Client: Which surface of the target does this minibinder cover? The target is S-adenosylmethionine decarboxylase proenzyme from Candidatus Curtissbacteria.

Target sequence: MQTKRYHIICDLKNCNEKIKDKQAIREFLEGFVKMLNMTILEGPIIAEGLPENPGLSAVVIIDYSDISVHSFTKYDEALIDIFSCKEFNKELALDYCLKFFGVDKENSRIKEIWWG

Starting design, 73 residues: MSEEELRRLREELVRELSEIVEGLLRLSDRHRYPVEVMFDLAVDFLEKAETKEEAERIYQGARNFFEFYRERA

Computed backbone of the complex, before any changes:
Amino acid sequence: MQTKRYHIICDLKNCNEKIKDKQAIREFLEGFVKMLNMTILEGPIIAEGLPENPGLSAVVIIDYSDISVHSFTKYDEALIDIFSCKEFNKELALDYCLKFFGVDKENSRIKEIWWG
Amino acid sequence: MSEEELRRLREELVRELSEIVEGLLRLSDRHRYPVEVMFDLAVDFLEKAETKEEAERIYQGARNFFEFYRERA
């Protein structure tokens, strides 16, 4: 049986100020893993962008691959990537992202990729 | 499970999460934002759950979320 791969990319516009807050980003990633009933293996690791492209970049390694977030604080935007070999509730994952960063659904774009 | 039994289960799970959140925020206000985000989300999804298994999965995820922050309160 082939291992299935579930990949969701979320582009968020008009994010709230949480995209500028390292503690909030850590809480977002840690909480995300827990709400999906998954296990953190490493991280989150959080880095600041260079002054010419300000934002936060973070990744957490989970028992089923990883979750990452990249904020673009000049534009109040965030890119969130969920990659997992375990199926997860895609609607719950999306709504968590929207609610955490205060984004209306019409200001989001979602790409889903899976094979297996 | 009957429609009525599922409705009662969803209401019970929401009540349980409400008590957990109230207790957590009484102990500490440190993580109020993520806790309130997760509670609102869990209520929304529990109200839409169509099976016992779906409702219990949502509840368990929310409970894991709150327990994580309780340990950090």
């Amino acid at each position: 049986m082939q291992t299935k791969r579930y990949h969701i990319i979320c582009d968020l516009k008009n994010c709230n100020e949480k995209i500028k807050d390292k503690q909030a980003i850590r809480e977002f990633l840690e909480g995300f893993v827990k709400m999906l009933n998954m296990t953190i293996l490493e991280g989150p690791i959080i880095a600041e962008g260079l002054p010419e492209n300000p934002g936060l970049s973070a990744v957490v390694i989970i028992d089923y691959s990883d979750i990452s977030v990249h904020s673009f604080t000049k534009y109040d935007e965030a890119l969130i990537d969920i990659f997992s070999c375990k199926e997860f509730n895609k609607e719950l994952a999306l709504d968590y992202c929207l609610k955490f960063f205060g984004v209306d659904k019409e200001n989001s774009r979602i790409k889903e990729i899976w094979w297996g | 499970m009957s429609e009525e039994e599922l409705r009662r289960l969803r209401e019970e799970l929401v009540r349980e999460l409400s008590e957990i959140v109230e207790g957590l925020l009484r102990l500490s206000d440190r993580h109020r934002y993520p806790v309130e985000v997760m509670f609102d989300l869990a209520v929304d999804f529990l109200e839409k759950a169509e099976t016992k298994e779906e409702a219990e999965r949502i509840y368990q995820g929310a409970r894991n979320f709150f327990e994580f922050y309780r340990e950090r309160a």

Consultant: It covers a mostly helical face, where the target's hydrophobic Met35, Leu92, Tyr96 and Phe100 lie among polar residues such as Glu27, Lys34, Asn37, Asp95 and Lys99. The binder meets it mainly with helices 2 and 3. Every structure and every effect on binding described here comes from computation, not experiment.

Client: What does N64D do?

Consultant: The binder's Asn64, in helix 3, rests against the target's Lys34 and hydrogen-bonds to its Asn37. With aspartate, computed binding goes down sharply. The variant has no reliably predicted placement, so its contacts are unknown. Aspartate has a similar shape but adds a charge and lacks the amide hydrogen-bond donor, which this site may need.

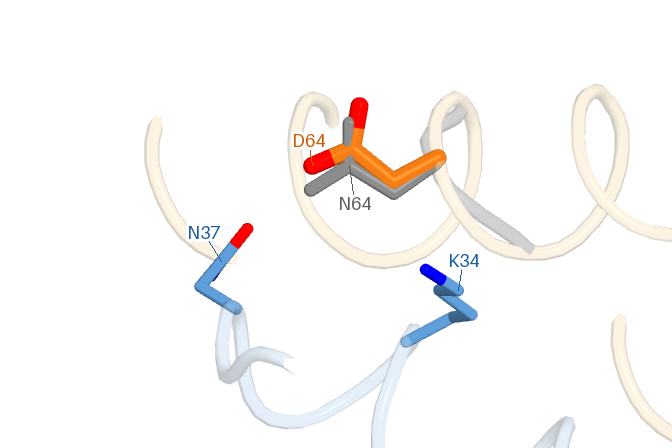
N64D is overlaid on the earlier design's pose, with the old side chain gray, the new one orange and target residues Lys34 and Asn37 blue. Throughout, dashed lines are the polar contacts of just the one model drawn; some don't hold up in repeat predictions, and the text doesn't count them.

Client: And N64A, at the same position?

Consultant: This swap removes the amide that meets the target's Lys34 and Asn37. The modelled interface deteriorates badly, again with no dependable binding geometry. Since alanine is neutral, unwanted charge cannot explain both results, and loss of the amide is the likelier common cause.

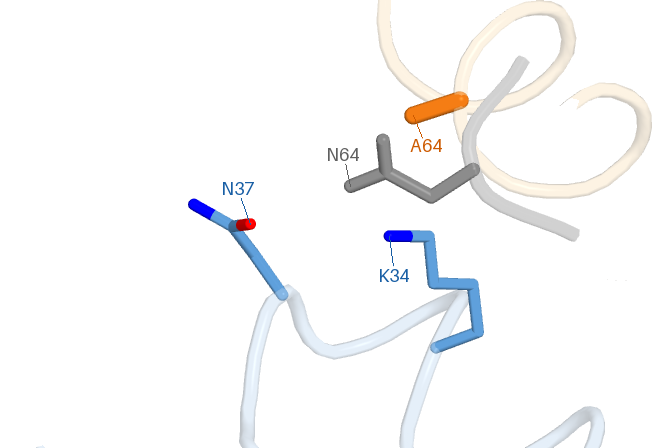
N64A is shown with target residues Lys34 and Asn37.

Client: What happens with P34Q?

Consultant: Pro34, in the binder's helix 2, sits against the target's Glu27. The variant underperforms in silico by a wide margin. Glutamine hydrogen-bonds to Glu27 and touches target Phe100, while binder Tyr33 gains a hydrogen bond to the backbone of target Lys99. However, binder His31 loses its bond to Glu27, and binder Val37 loses contact with Phe100. Proline may hold a local shape that matters more than the added bonds.

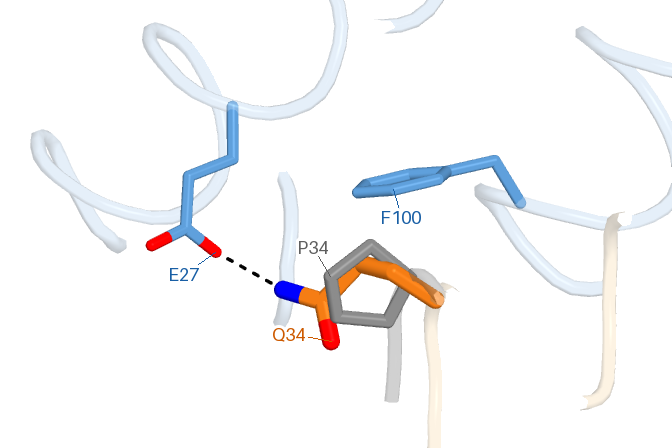
P34Q appears beside target residues Glu27 and Phe100.

Client: How about D40L?

Consultant: The binder's Asp40, in helix 2, has no consistent contact with the target. Computed binding goes far down with leucine, and the complex cannot be modelled with confidence. The contacts do not explain why.

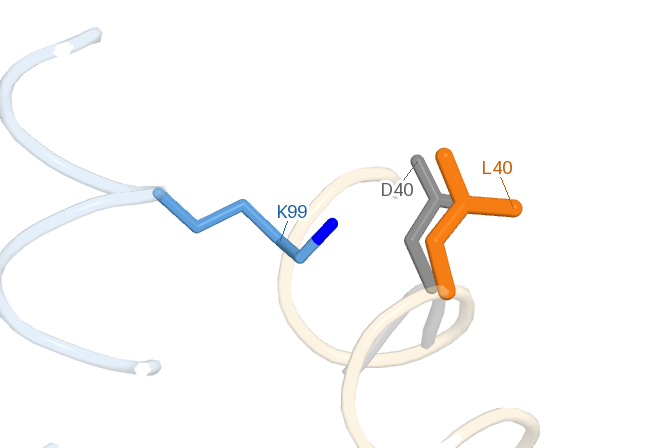
D40L is overlaid on the earlier design's pose, near target Lys99.

Client: What does L41Q change?

Consultant: Leu41, in the binder's helix 2, nestles among the target's Leu92, Asp95, Tyr96 and Lys99. The modelled interface deteriorates severely with glutamine. No trustworthy arrangement emerges, but a polar amide is probably a poor substitute for leucine against the ring and carbon chains of those residues.

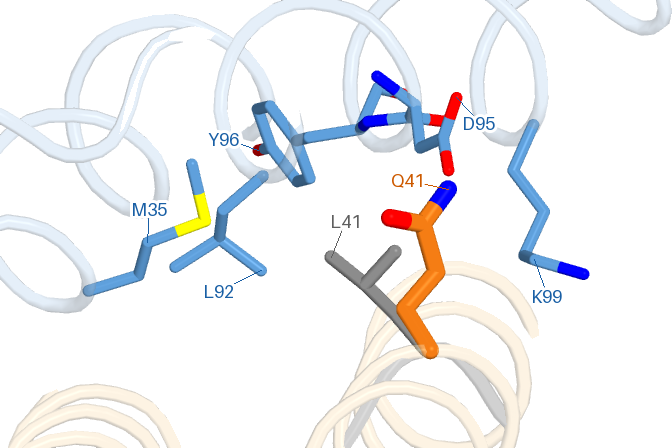
L41Q is overlaid on the earlier design's pose, among target residues Met35, Leu92, Asp95, Tyr96 and Lys99.

Client: How does R72Y fare?

Consultant: The binder's Arg72, in helix 3, only grazes target Glu30. This variant greatly underperforms in silico, so the starting design remains the running best. Tyrosine brushes the target's Gln23, Arg26 and Glu30, and a salt bridge appears between binder Lys48 and target Glu91. Nothing in those contacts accounts for the drop.

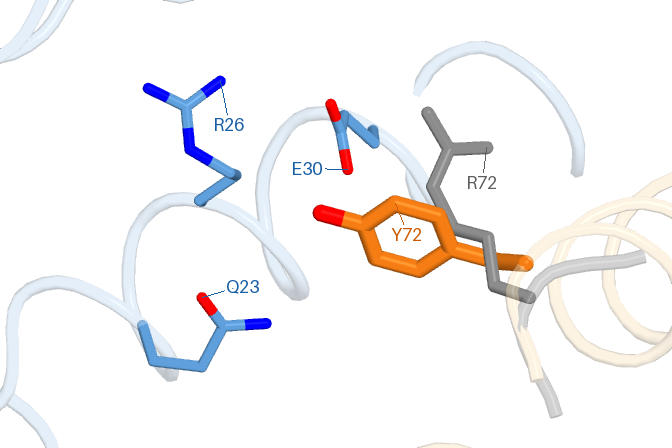
R72Y is shown with target residues Gln23, Arg26 and Glu30.

Client: What about F45H?

Consultant: Phe45, in the binder's helix 2, lies against the target's Glu91, Leu92 and Asp95. Computed binding goes up substantially, and this variant becomes the running best. Histidine still touches Glu91 and Leu92, and now hydrogen-bonds to Asp95. A ring that can donate a hydrogen bond probably suits this acidic patch better than a purely hydrophobic one.

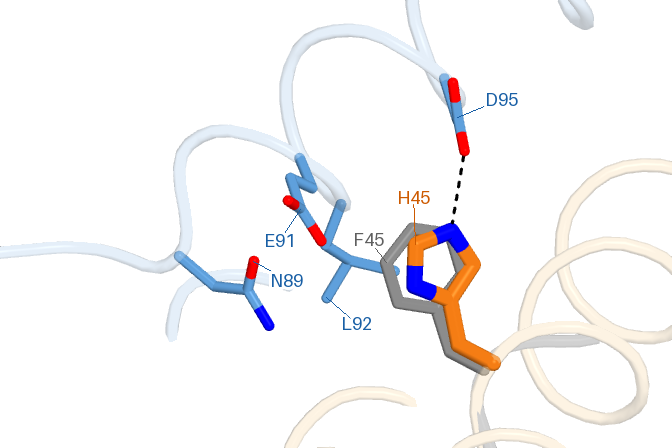
F45H appears with target residues Asn89, Glu91, Leu92 and Asp95.

Client: With His45 carried forward, what does F68Y do?

Consultant: The binder's Phe68, in helix 3, leans on the target's Glu30 and Lys34. The modelled interface holds about level, so phenylalanine stays. Tyrosine keeps that packing and adds a hydrogen bond to Glu30, which may only repay the cost of taking those polar groups away from water.

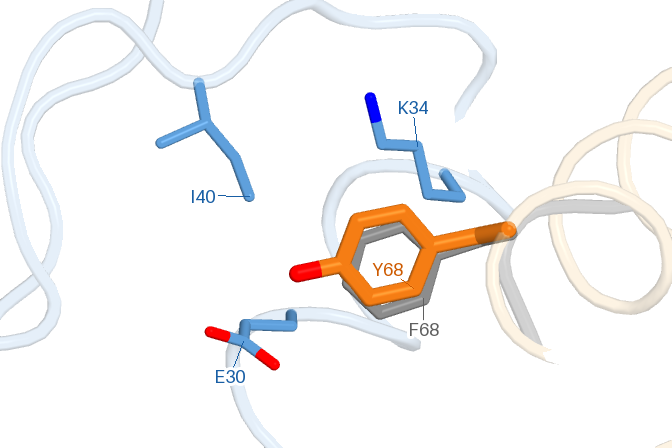
F68Y is shown with target residues Glu30, Lys34 and Ile40.

Client: And R57S?

Consultant: Arg57, in the binder's helix 3, makes only glancing contact with target Asn37. Computed binding is essentially unchanged, and the swap is not kept. Serine hydrogen-bonds to Asn37 through its own backbone, and the long arginine side chain seems dispensable.

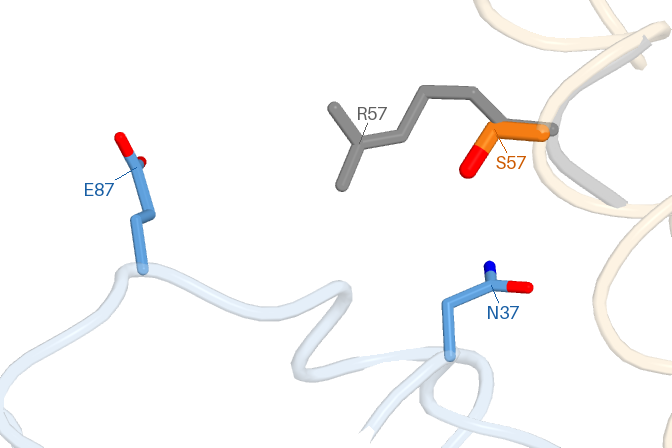
R57S appears with target residues Asn37 and Glu87.

Client: What comes of Q60E?

Consultant: The binder's Gln60, also in helix 3, rests on target Asn37. In silico the variant roughly matches the running best, without replacing it. Glutamate touches the same residue, suggesting that this contact, unlike the one at binder position 64, does not depend on an amide.

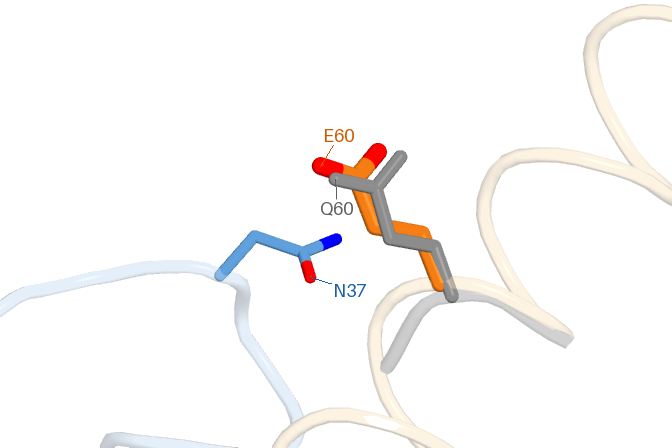
Q60E is shown beside target Asn37.

Client: What about R30K?

Consultant: Arg30 lies in a binder loop and makes no lasting contact with the target. Computed binding stays about where it is, and arginine remains. Lysine finds no regular partner either, so exchanging these positive side chains probably changes little that the target encounters.

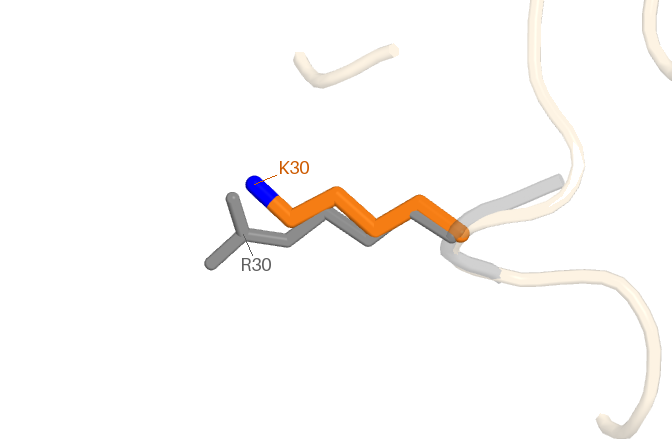
R30K is shown with no target residue close enough to draw.

Client: How does Y69F turn out?

Consultant: The binder's Tyr69, in helix 3, touches target Glu27 and hydrogen-bonds to its backbone. The modelled interface improves, and Y69F joins F45H in the running best. Phenylalanine gives up the hydrogen bond but lies against both Glu27 and target Gly31. Glycine leaves room on a helix surface, and the ring may settle there more easily without its hydroxyl.

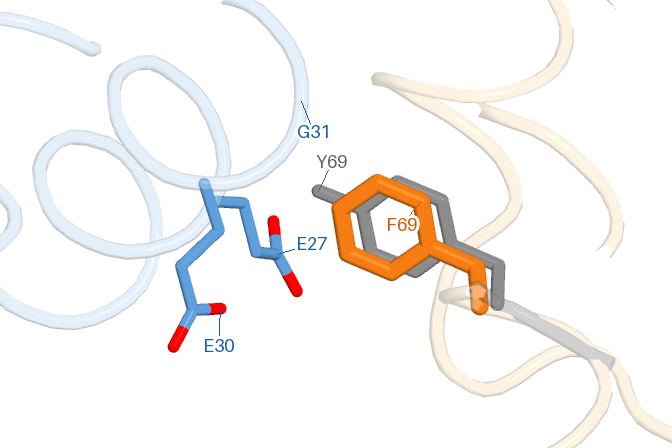
Y69F appears with target residues Glu27, Glu30 and Gly31.

Client: On that background, what does D40P do?

Consultant: In the running best, binder Asp40 just skims target Lys99. Computed binding hardly moves, and aspartate is retained. Proline has no persistent target contact. Elsewhere, the binder's His31, Met38 and Gln60 gain packing against the target's Glu27, Tyr96 and Asn37 respectively, while binder Leu41 loses target Leu92. These shifts may offset each other. Aspartate appears not to be essential here, though the contrast with D40L, made on the starting design, remains unexplained.

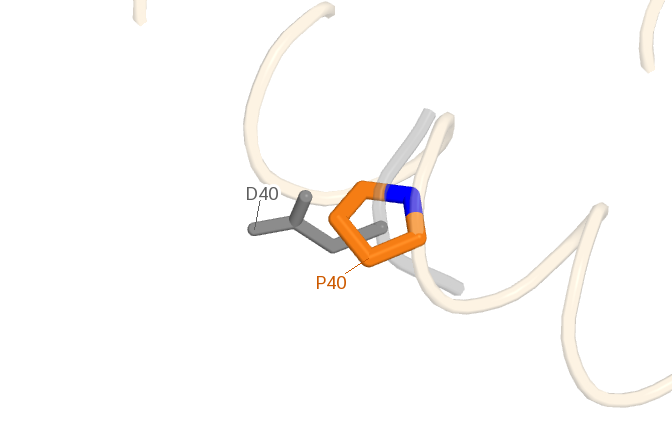
D40P is shown with no target residue near enough to include.

Client: And H31Y?

Consultant: His31, in a binder loop, hydrogen-bonds to target Glu27. The variant performs on a par with the running best in silico, so histidine stays. Tyrosine rests against Glu27 without the hydrogen bond, and that packing may make up for the loss.

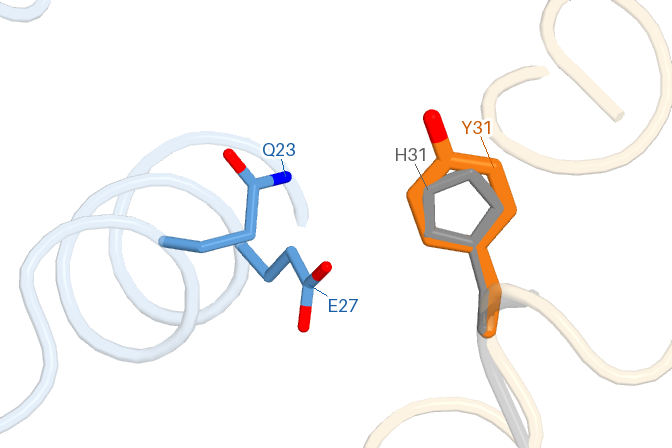
H31Y appears with target residues Gln23 and Glu27.

Client: What is the effect of F65Y?

Consultant: The binder's Phe65, in helix 3, contacts the target's Gly31 and Tyr96. There is no clear change in computed binding, and the swap is left behind. Tyrosine preserves the packing and hydrogen-bonds to Tyr96, but the backbone of binder Gly61 loses its bond to target Asn37. The gain and loss plausibly cancel.

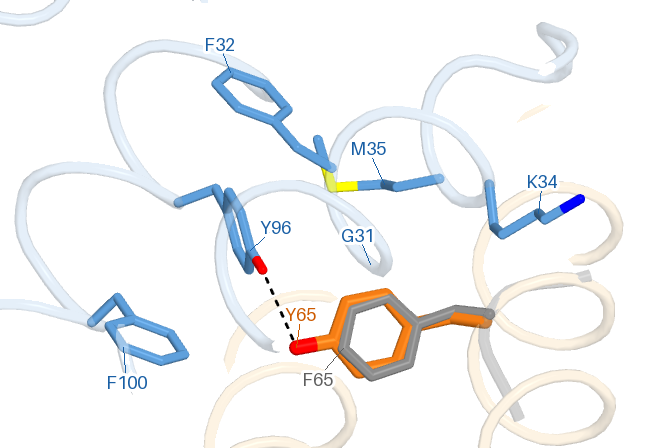
F65Y is shown among target residues including Gly31, Met35, Tyr96 and Phe100.

Client: What happens with F69H?

Consultant: Binder Phe69 lies over the target's Glu27 and Gly31. With histidine the modelled interface deteriorates, so phenylalanine stays. His69 makes no sustained target contact, and binder Pro34 loses Glu27, although binder Gln60 gains contact with target Asn37. Taken with the tyrosine comparison, this suggests that the site prefers a nonpolar ring.

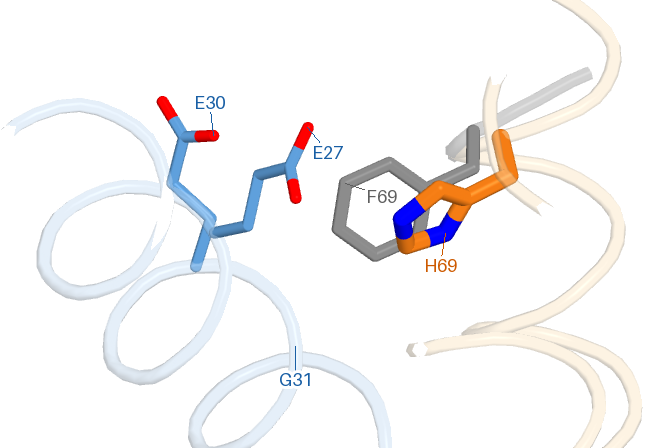
F69H appears with target residues Glu27, Glu30 and Gly31.

Client: Which design is best overall?

Consultant: It is F45H/Y69F, which far outperforms the starting design in silico and has a confidently predicted interface.

Final design: MSEEELRRLREELVRELSEIVEGLLRLSDRHRYPVEVMFDLAVDHLEKAETKEEAERIYQGARNFFEFFRERA

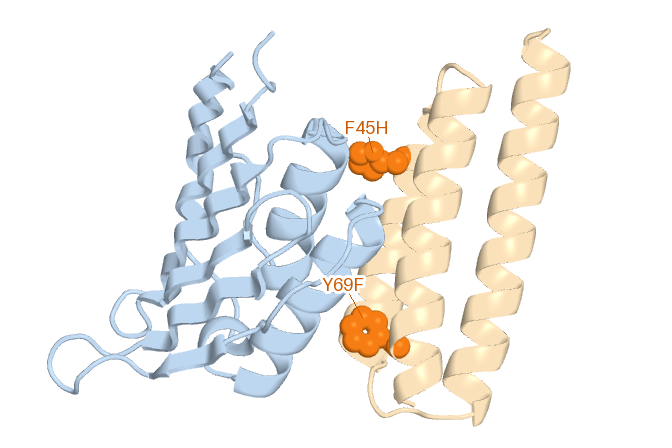
The whole final complex shows the target in pale blue and the binder in pale orange, with the F45H/Y69F side chains as orange spheres.

Client: So what does this target want from a binder?

Consultant: The predictions favor a hydrophobic center with well-matched polar groups around it. On binder helix 2, Val37, Met38 and Leu41 cover the patch formed by the target's Met35, Leu92, Tyr96 and Phe100. Binder Tyr33 adds packing and hydrogen bonds to target Asn16 and the Phe100 backbone. Of these binder residues only Leu41 is probed by a swap, and it appears to need a nonpolar side chain. Position 45 does better with histidine, a ring that can hydrogen-bond to target Asp95.

On binder helix 3, the models favor asparagine at 64, facing target Asn37, and phenylalanine at 69, against target Gly31. Binder positions 65 and 68 accept either phenylalanine or tyrosine, and the swaps at 30, 31, 57 and 60 make little difference.

The predictions argue against removing the binder's amide at 64, putting glutamine at 34 or 41, or using a more polar ring at 69. They also disfavor D40L and R72Y, for unclear reasons. An extra hydrogen bond is no guarantee of higher computed binding: this surface seems to reward one only where the side chain suits its surroundings and the neighboring contacts survive.